# Designing an antibody Fv against Mycobacterium tuberculosis ferredoxin

The target is a ferredoxin from Mycobacterium tuberculosis, a small iron-sulfur electron carrier.

Target sequence: TYVIGSECVDVMDKSCVQECPVDCIYEGARMLYINPDECVDCGACKPACRVEAIYWEGDLPDDQHQHLGDNAAFFHQVLPGRVAPLGSPGGAAAVGPIGVDTPLVAAIPVECP

Starting Fv: VH: QVQLQESGPGLVKPSETLSLTCTVSGFSFSKSGIHWVRQAPGKGLEWLGVIYSTGTTKYNTPFTSRLTISVDTSKNQFSLKLSSVTAADTAVYYCARNREGYIDHWGQGTLVTVSS VL: EIVLTQSPDFQSVTPKEKVTITCRASQSIRKDLHWYQQKPDQSPKLLIKHANKLQSGIPSRFSGSGSGTDFTLTINSLEAEDAATYYCQQNFGFPWTFGQGTKLEIK

In silico complex, binder last:
Amino acid sequence: TYVIGSECVDVMDKSCVQECPVDCIYEGARMLYINPDECVDCGACKPACRVEAIYWEGDLPDDQHQHLGDNAAFFHQVLPGRVAPLGSPGGAAAVGPIGVDTPLVAAIPVECP
Amino acid sequence: QVQLQESGPGLVKPSETLSLTCTVSGFSFSKSGIHWVRQAPGKGLEWLGVIYSTGTTKYNTPFTSRLTISVDTSKNQFSLKLSSVTAADTAVYYCARNREGYIDHWGQGTLVTVSS
Amino acid sequence: EIVLTQSPDFQSVTPKEKVTITCRASQSIRKDLHWYQQKPDQSPKLLIKHANKLQSGIPSRFSGSGSGTDFTLTINSLEAEDAATYYCQQNFGFPWTFGQGTKLEIK
Repeated sequence: TYVIGSECVDVMDKSCVQECPVDCIYEGARMLYINPDECVDCGACKPACRVEAIYWEGDLPDDQHQHLGDNAAFFHQVLPGRVAPLGSPGGAAAVGPIGVDTPLVAAIPVECP
Repeated sequence: QVQLQESGPGLVKPSETLSLTCTVSGFSFSKSGIHWVRQAPGKGLEWLGVIYSTGTTKYNTPFTSRLTISVDTSKNQFSLKLSSVTAADTAVYYCARNREGYIDHWGQGTLVTVSS
Repeated sequence: EIVLTQSPDFQSVTPKEKVTITCRASQSIRKDLHWYQQKPDQSPKLLIKHANKLQSGIPSRFSGSGSGTDFTLTINSLEAEDAATYYCQQNFGFPWTFGQGTKLEIK
């Protein structure tokens, strides 16, 4: 799978979304998340990201490893304010922006205005 | 074992439709794309297009008006149809599976000759 | 469309020699470049993925390098069985494209 790392937090460039042939890139509040159960490993999203936040899972830098599990947790665990996991909805367009983040991403400090 | 096998008629008349089938086994299509690539005799590789589990296709620009790639998931079969063929469409046609942005498995290829 | 230009188109080489094949992209493709070997009358075979990662089962005499626009495939001690045509391929964007190929022959 491909993984979105911390460079996306509070940027959310979204150029990657239109490049995904299976629409598996979902919108949280501060970050985008790739559904690993829907990803087809085409690689097209990686070069589209203007802040270079997208990695093949085998090329994740050491300081980004937590995002491998966290991108998956966005879909497999119950997010704050929700009652059930998102699972695999079959595409981001079907559900629209989710509007919340994983606890890991939510805890990342916001840059001073 | 991942296997891909092309089949179809080896001879097609000009102006007709070239129709090929790729039968696959040994992997889940839900996590893969199936590509078609051709190679004219003595020439290089030319990417034709891809289909994903969602039914989404991408075609190389010169072929957008003539090419159709489809899937029958109940049969693990992928089809290529190329309409209005000419001698320039004579080639070995491969189906192939992608992993992580590259093709890791190729079929053996099938030669299609366009001739009167 | 991203054009991949290989150099040379053809090279006659001696066994045990170091061989270098280049692939140049018309725009930056980062490391989204892969190398294939095709022997006569055979399907292509993956050699190098993501510019510099050797595919399982490929001899260590093959290596890849590069990023951005300039990429290199190196065969450090050519063997007779390495006579083949070599292609680079990018997945940075659709349509996927291949280089025109580099044919290696043994002297």

The site is mostly loops: Pro21 and Val22, the stretch from Cys39 to Ala44, and Cys49, Arg50, Glu52 and Asp59. Helices contribute Glu19, Lys46 and Pro47, and strands add Tyr2 and Trp56.

Binder residues are marked VH or VL, and numbering is sequential along each chain. All structures and binding effects here are computed, not measured. The starting Fv has no reliably predicted binding mode.

## 1. VH G33N

The VH G33N variant is predicted to bind far tighter than the starting Fv and becomes the running best. A defined complex emerges, with the new CDR-H1 asparagine lying against target Val40 and hydrogen bonding to its backbone. A short amide suits exposed loop backbone, and probably supplies an anchor that glycine cannot.

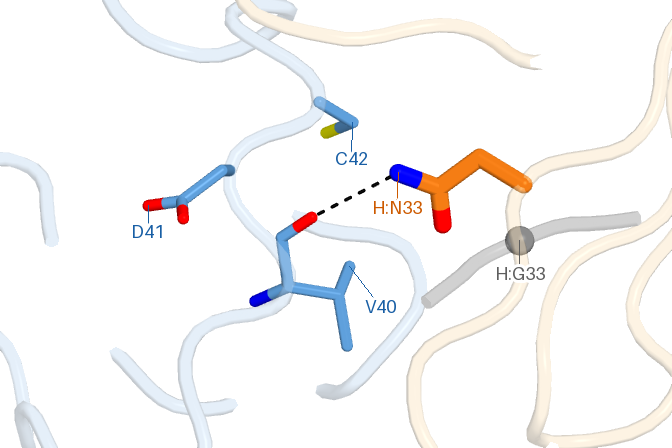
VH G33N beside target Val40, Asp41 and Cys42, with the old residue gray, the new orange and the target's residues blue. Dashes in these pictures mark polar contacts in a single prediction; the description keeps to bonds found in a majority of the models.

## 2. VH E100G

With VH E100G in place, the modelled binder roughly matches the running best, which stays. This CDR-H3 position keeps its main-chain hydrogen bond with target Asp41 and trades contact with Trp56 for a backbone hydrogen bond to Tyr2. Other contacts come and go, but the glutamate side chain seems to offer little net benefit.

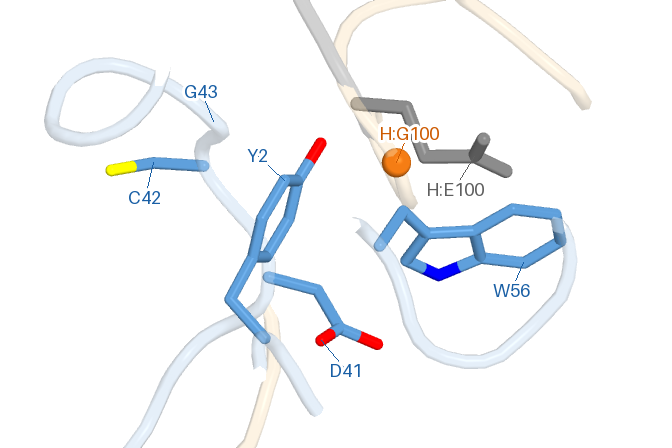
VH E100G near target Tyr2, Asp41 and Trp56.

## 3. VH N33G and VH T56I

Relative to the running best, VH N33G with T56I is predicted to bind far worse. The complex is no longer well defined. VH Thr56, in CDR-H2, only grazes target Pro21, so losing the asparagine's bond to Val40 is the likelier cause, though the isoleucine is not tested alone.

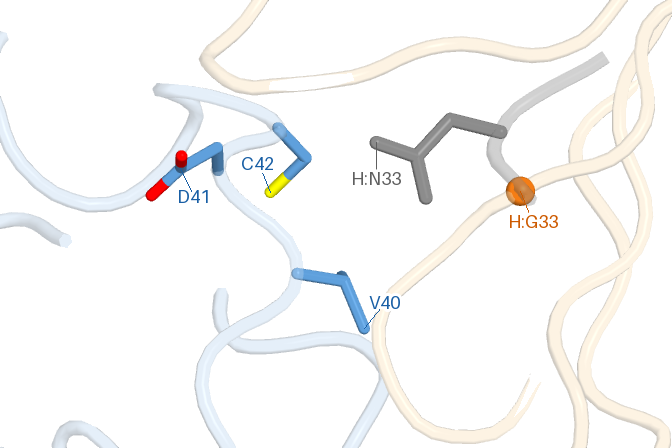
VH N33G near target Val40, Asp41 and Cys42.

## 4. VH R99N and VL F92Y

The sequence containing VH R99N and VL F92Y is expected to bind much more loosely, with no dependable placement. In the running best, VH Arg99 brushes target Val40 and Asp41, while VL Phe92 rests on Pro47. Removing a positive charge near Asp41 could hurt, but this variant cannot separate the two changes.

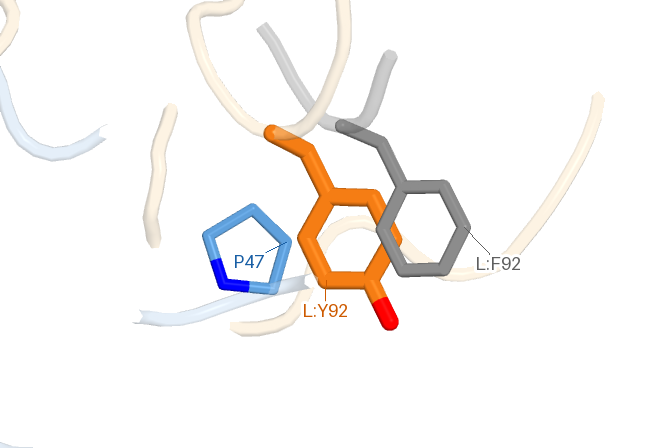
VL F92Y beside target Pro47.

## 5. VH N33G and VL F94R

The variant with VH N33G and VL F94R is computed to bind more weakly than the running best. VH Gly33 has no stable contact, while CDR-L3 exchanges a glancing touch on target Glu19 and Ala44 for a salt bridge to Glu19. The Fv shifts: VH Lys31 reaches the backbone of target Pro36 and Asp37, VH Lys58 loses Glu19, and VH Asn98 loses its bond to Cys42. The new contacts apparently cannot fully replace the Val40 anchor.

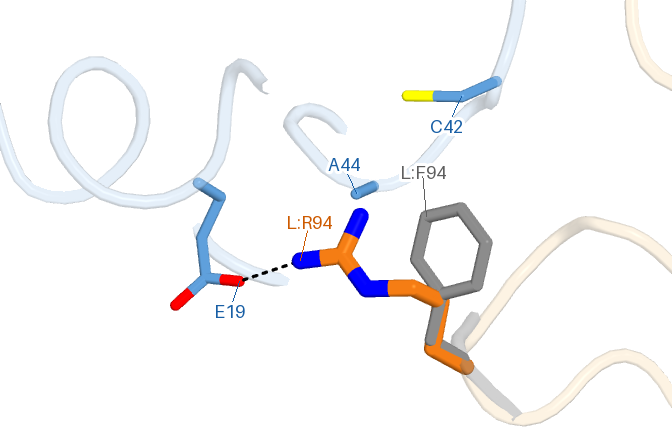
VL F94R near target Glu19, Cys42 and Ala44, with the old binder superposed on the new pose.

## 6. VH N98I and VH E100K

With VH N98I and E100K in place, the binder is predicted to fall far short of the running best, and its position becomes uncertain. Isoleucine cannot reproduce the side-chain hydrogen bond from VH Asn98 to the target's Cys42 backbone. That is a plausible cause, but the charge reversal beside target Trp56 could also contribute.

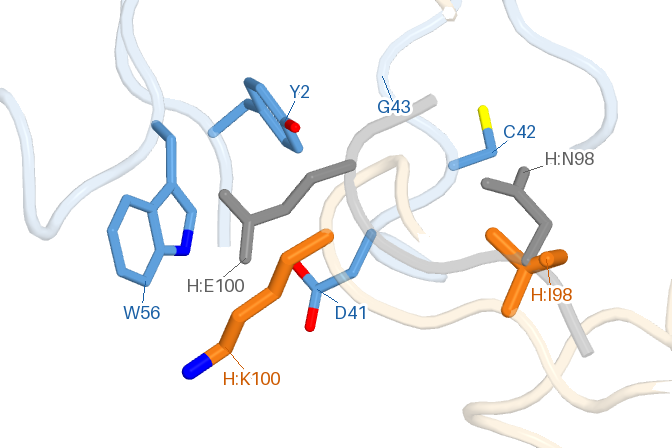
VH N98I and E100K near target Tyr2, Asp41, Cys42 and Trp56.

## 7. VH G101L

Relative to the running best, VH G101L is expected to bind worse, and no clear complex forms. VH Gly101 in CDR-H3 makes a main-chain hydrogen bond with target Cys42. So close an approach probably leaves little room for leucine, or needs glycine's backbone flexibility.

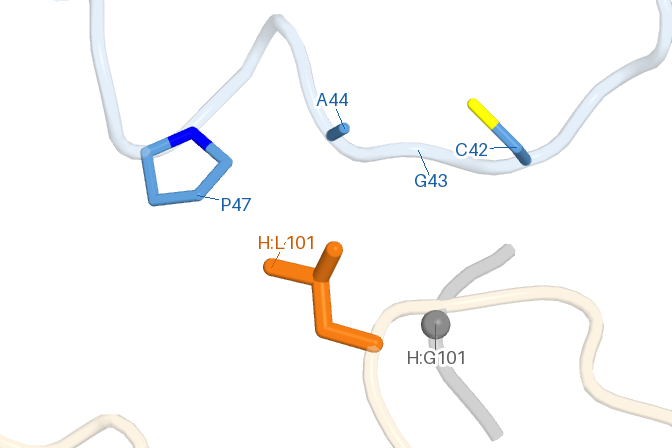
VH G101L near target Cys42, Gly43, Ala44 and Pro47.

## 8. VH K31R

The sequence containing VH K31R binds more loosely in the prediction. The CDR-H1 lysine lies against target Val40, whereas arginine hydrogen bonds to the Pro36 and Cys39 backbone and pairs with Asp41. Meanwhile VH Thr54, Lys58 and Asn98 lose their polar links to target Pro21, Glu19 and Cys42, respectively. The local gains seem to cost more elsewhere.

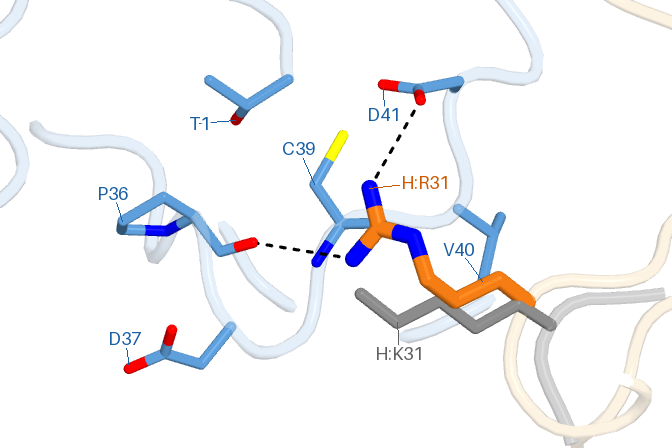
VH K31R near target Pro36, Cys39, Val40 and Asp41.

## 9. VL R30K

The VL R30K variant is predicted to bind far more weakly than the running best, with no settled orientation. VL Arg30 in CDR-L1 lies against target Glu52. That contact alone hardly explains so large a loss, but positive charge by itself appears insufficient here.

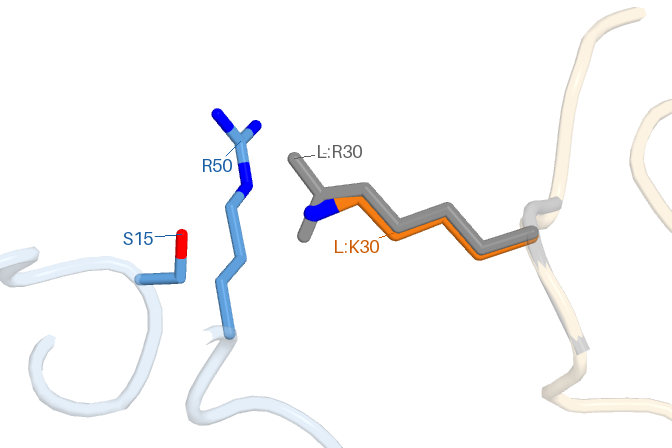
VL R30K near target Ser15 and Arg50, with the old binder superposed on the new pose.

## 10. VL H50E

With VL H50E in place, the modelled binder slightly outbinds the running best, and the change is carried forward. The CDR-L2 histidine has no consistent partner, while glutamate forms a salt bridge with target Lys46. VH Lys31 and Arg99 also gain salt bridges to target Asp41. Repulsion between the new glutamate and target Asp59 may limit the benefit.

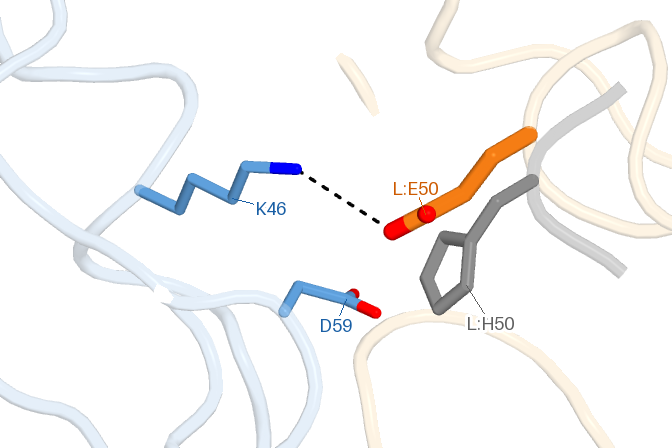
VL H50E near target Lys46 and Asp59.

## 11. VL R30V

Relative to the new running best, VL R30V is expected to bind far worse, leaving the complex unresolved. In this background VL Arg30 hydrogen bonds to the backbone of target Pro47 and Cys49, besides touching Glu52. Valine has neither the reach nor the side-chain donors, which probably explains the loss.

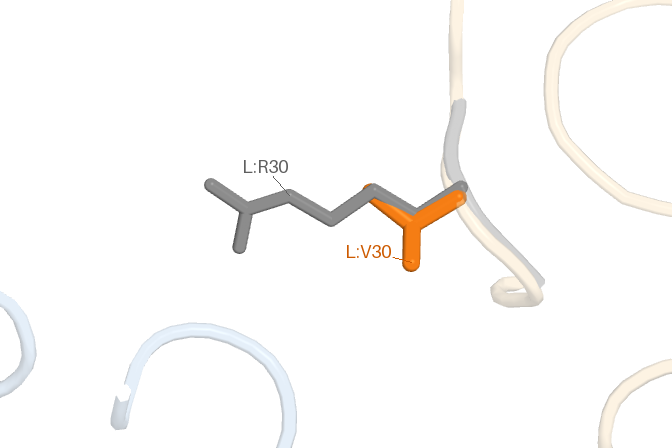
VL R30V with the old binder superposed on the new pose and no target residue near enough to draw.

## 12. VH Y52I

The sequence containing VH Y52I is computed to bind much more loosely and cannot be placed reliably. VH Tyr52 in CDR-H2 covers target Pro21 and Cys42. Aromatic rings sit well against proline, and branched isoleucine presumably cannot supply the same broad face.

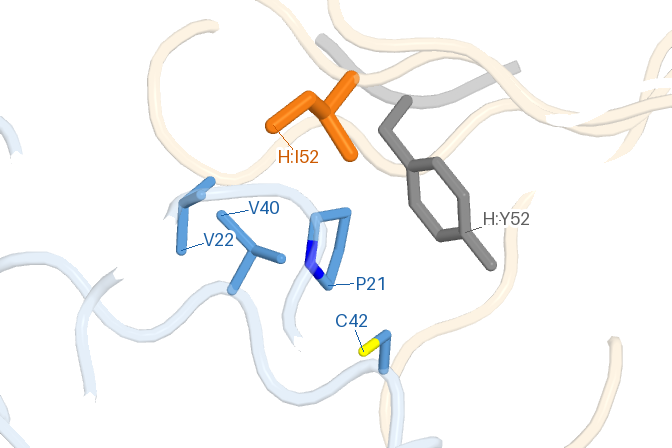
VH Y52I near target Pro21, Val22, Val40 and Cys42.

## 13. VL R30H

The VL R30H variant is predicted to bind far more weakly than the running best, without a convincing binding mode. Histidine can donate hydrogen bonds, but it is shorter and mostly neutral. Together with lysine and valine, it suggests that spanning target Pro47, Cys49 and Glu52 takes arginine's length and guanidinium group.

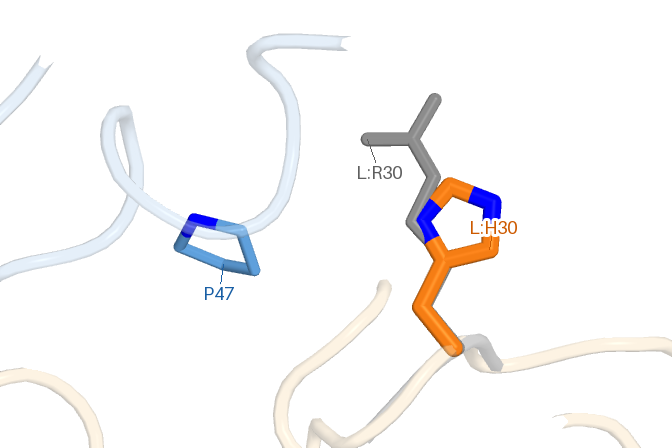
VL R30H near target Pro47, with the old binder superposed on the new pose.

## 14. VH N98R

With VH N98R in place, the binder is expected to underperform the running best by a wide margin, and the interface loses definition. Arginine has donors to spare, but is probably too long to fit where asparagine meets the target's Cys42 backbone.

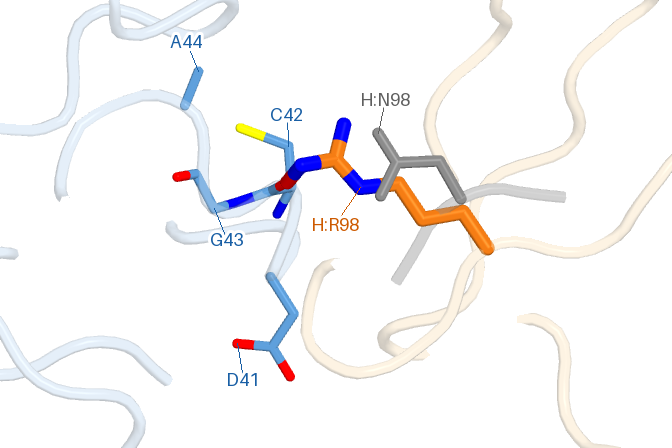
VH N98R near target Asp41, Cys42, Gly43 and Ala44.

## 15. VL F92Y

Relative to the running best, VL F92Y is predicted to bind about the same, and it is not kept. Either ring in CDR-L3 rests on target Pro47, so the hydroxyl seems neutral. This points to VH R99N as the likelier problem in variant 4, although the background differs.

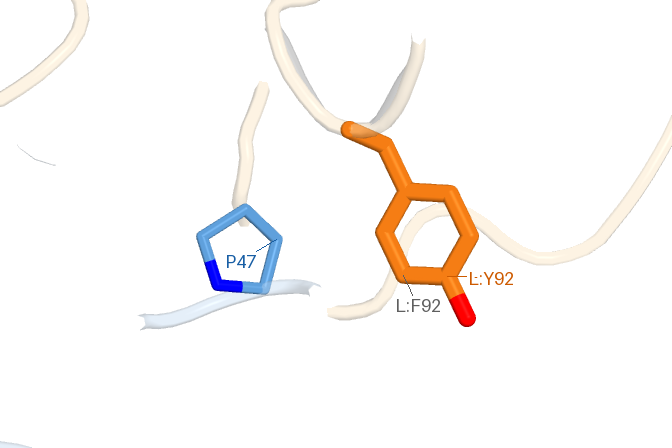
VL F92Y beside target Pro47.

## 16. VH N33G

The sequence containing VH N33G binds far more loosely in the prediction, with no well-defined complex. This reversion isolates VH Asn33, which bonds to the target's Val40 backbone and here also touches Cys42. The salt bridges gained with VL H50E apparently cannot stand in for it.

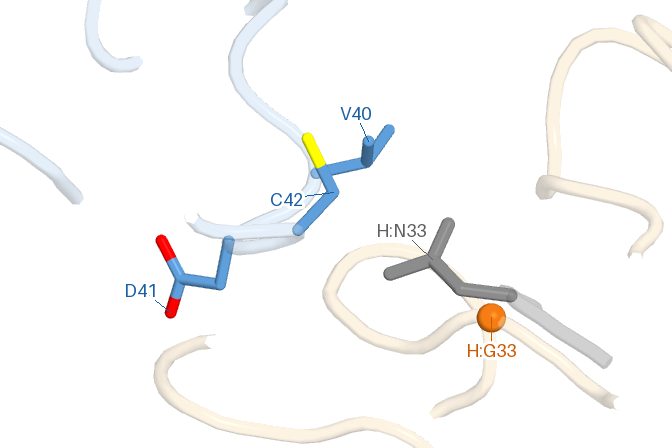
VH N33G near target Val40, Asp41 and Cys42.

## 17. VH T54V and VH E100R

The variant with VH T54V and E100R is predicted to bind tighter than the running best, and both changes are kept. VH Val54 gives up threonine's hydrogen bond to the target's Pro21 backbone but stays against Val22, a suitably nonpolar partner.

VH Arg100 retains the main-chain bond with target Asp41 and the Trp56 contact, adds Tyr2, and turns a like-charge approach to Asp59 into a salt bridge. VL Glu50, however, loses its bridge to target Lys46. Better charge matching at Asp59 is an attractive explanation, but neither change is tested alone.

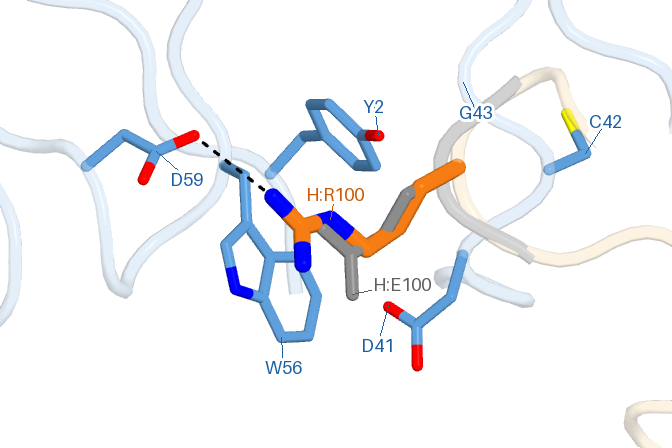
VH E100R near target Tyr2, Asp41, Trp56 and Asp59.

## 18. VH N33G and VH R100E

With VH N33G and R100E in place, the modelled binder falls far below the running best and has no clear placement. The pair removes the bond to target Val40 and returns an acid to the position facing Asp59. Variant 16 suggests that losing the asparagine could be enough by itself.

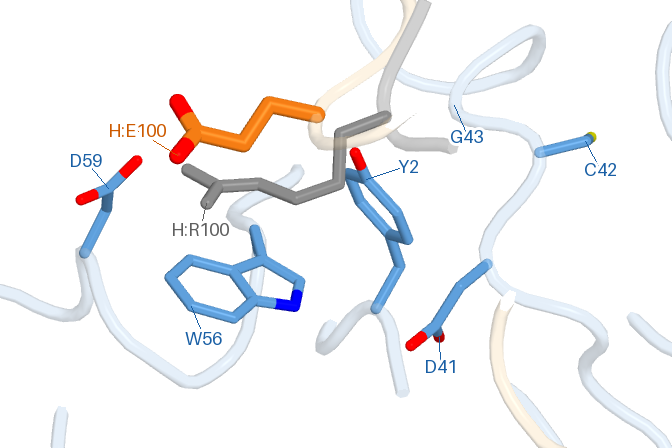
VH R100E near target Tyr2, Asp41, Trp56 and Asp59.

## 19. VH K31V and VH N98V

Relative to the running best, VH K31V with N98V is expected to bind far worse. VH Val31 loses the salt bridge to target Asp41 and only skims Cys39 and Val40, while VH Val98 no longer holds Cys42. VH Thr56 also loses its bond to the target's Pro21 backbone, and a new bridge from VL Asp32 to Lys46 seems not to compensate. Either valine, or both, could be responsible.

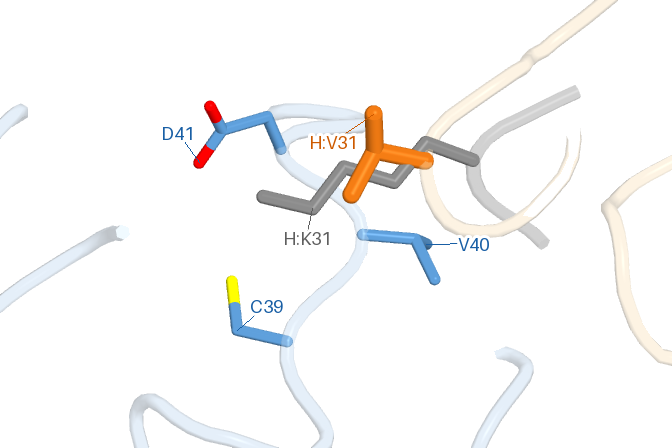
VH K31V near target Cys39, Val40 and Asp41.

## What the target wants from a binder

The best design is variant 17, carrying VH G33N, T54V and E100R with VL H50E. It is predicted to bind far better than the start, with moderate confidence in the interface.

Final Fv: VH: QVQLQESGPGLVKPSETLSLTCTVSGFSFSKSNIHWVRQAPGKGLEWLGVIYSVGTTKYNTPFTSRLTISVDTSKNQFSLKLSSVTAADTAVYYCARNRRGYIDHWGQGTLVTVSS VL: EIVLTQSPDFQSVTPKEKVTITCRASQSIRKDLHWYQQKPDQSPKLLIKEANKLQSGIPSRFSGSGSGTDFTLTINSLEAEDAATYYCQQNFGFPWTFGQGTKLEIK

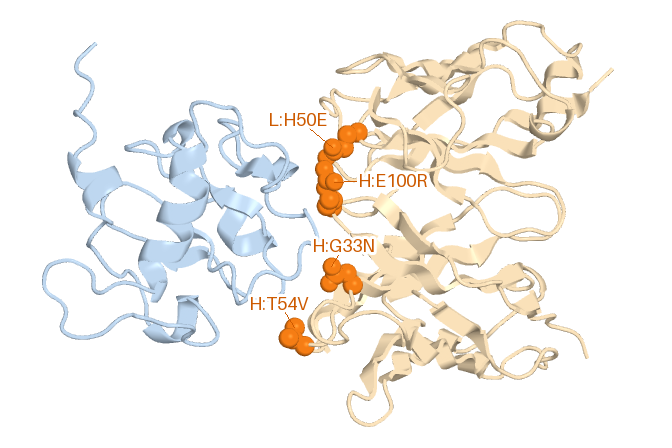
The final complex, with the target pale blue, the binder pale orange and side chains that differ from the start as orange spheres.

The predictions favor a close grip on the target backbone from Val40 to Cys42, using short amides at VH Asn33 and Asn98 and the main chain of VH Arg100 and Gly101. They favor aromatic rings on the flanking prolines: VH Tyr52 on target Pro21, and phenylalanine or tyrosine at VL 92 on Pro47. VL 30 appears to need arginine to engage target Pro47, Cys49 and Glu52.

Positive side chains face the target's acids, with VH Lys31 at Asp41, and VH Arg100 and VL Lys53 at Asp59, although the gain with VH Arg100 is seen only alongside VH Val54. The predictions argue against glycine at VH 33, bulk at VH 101, long or nonpolar residues at VH 98, and losing the ring at VH 52. Even swapping lysine and arginine is disfavored at VH 31 and VL 30, where shape seems to matter as well as charge.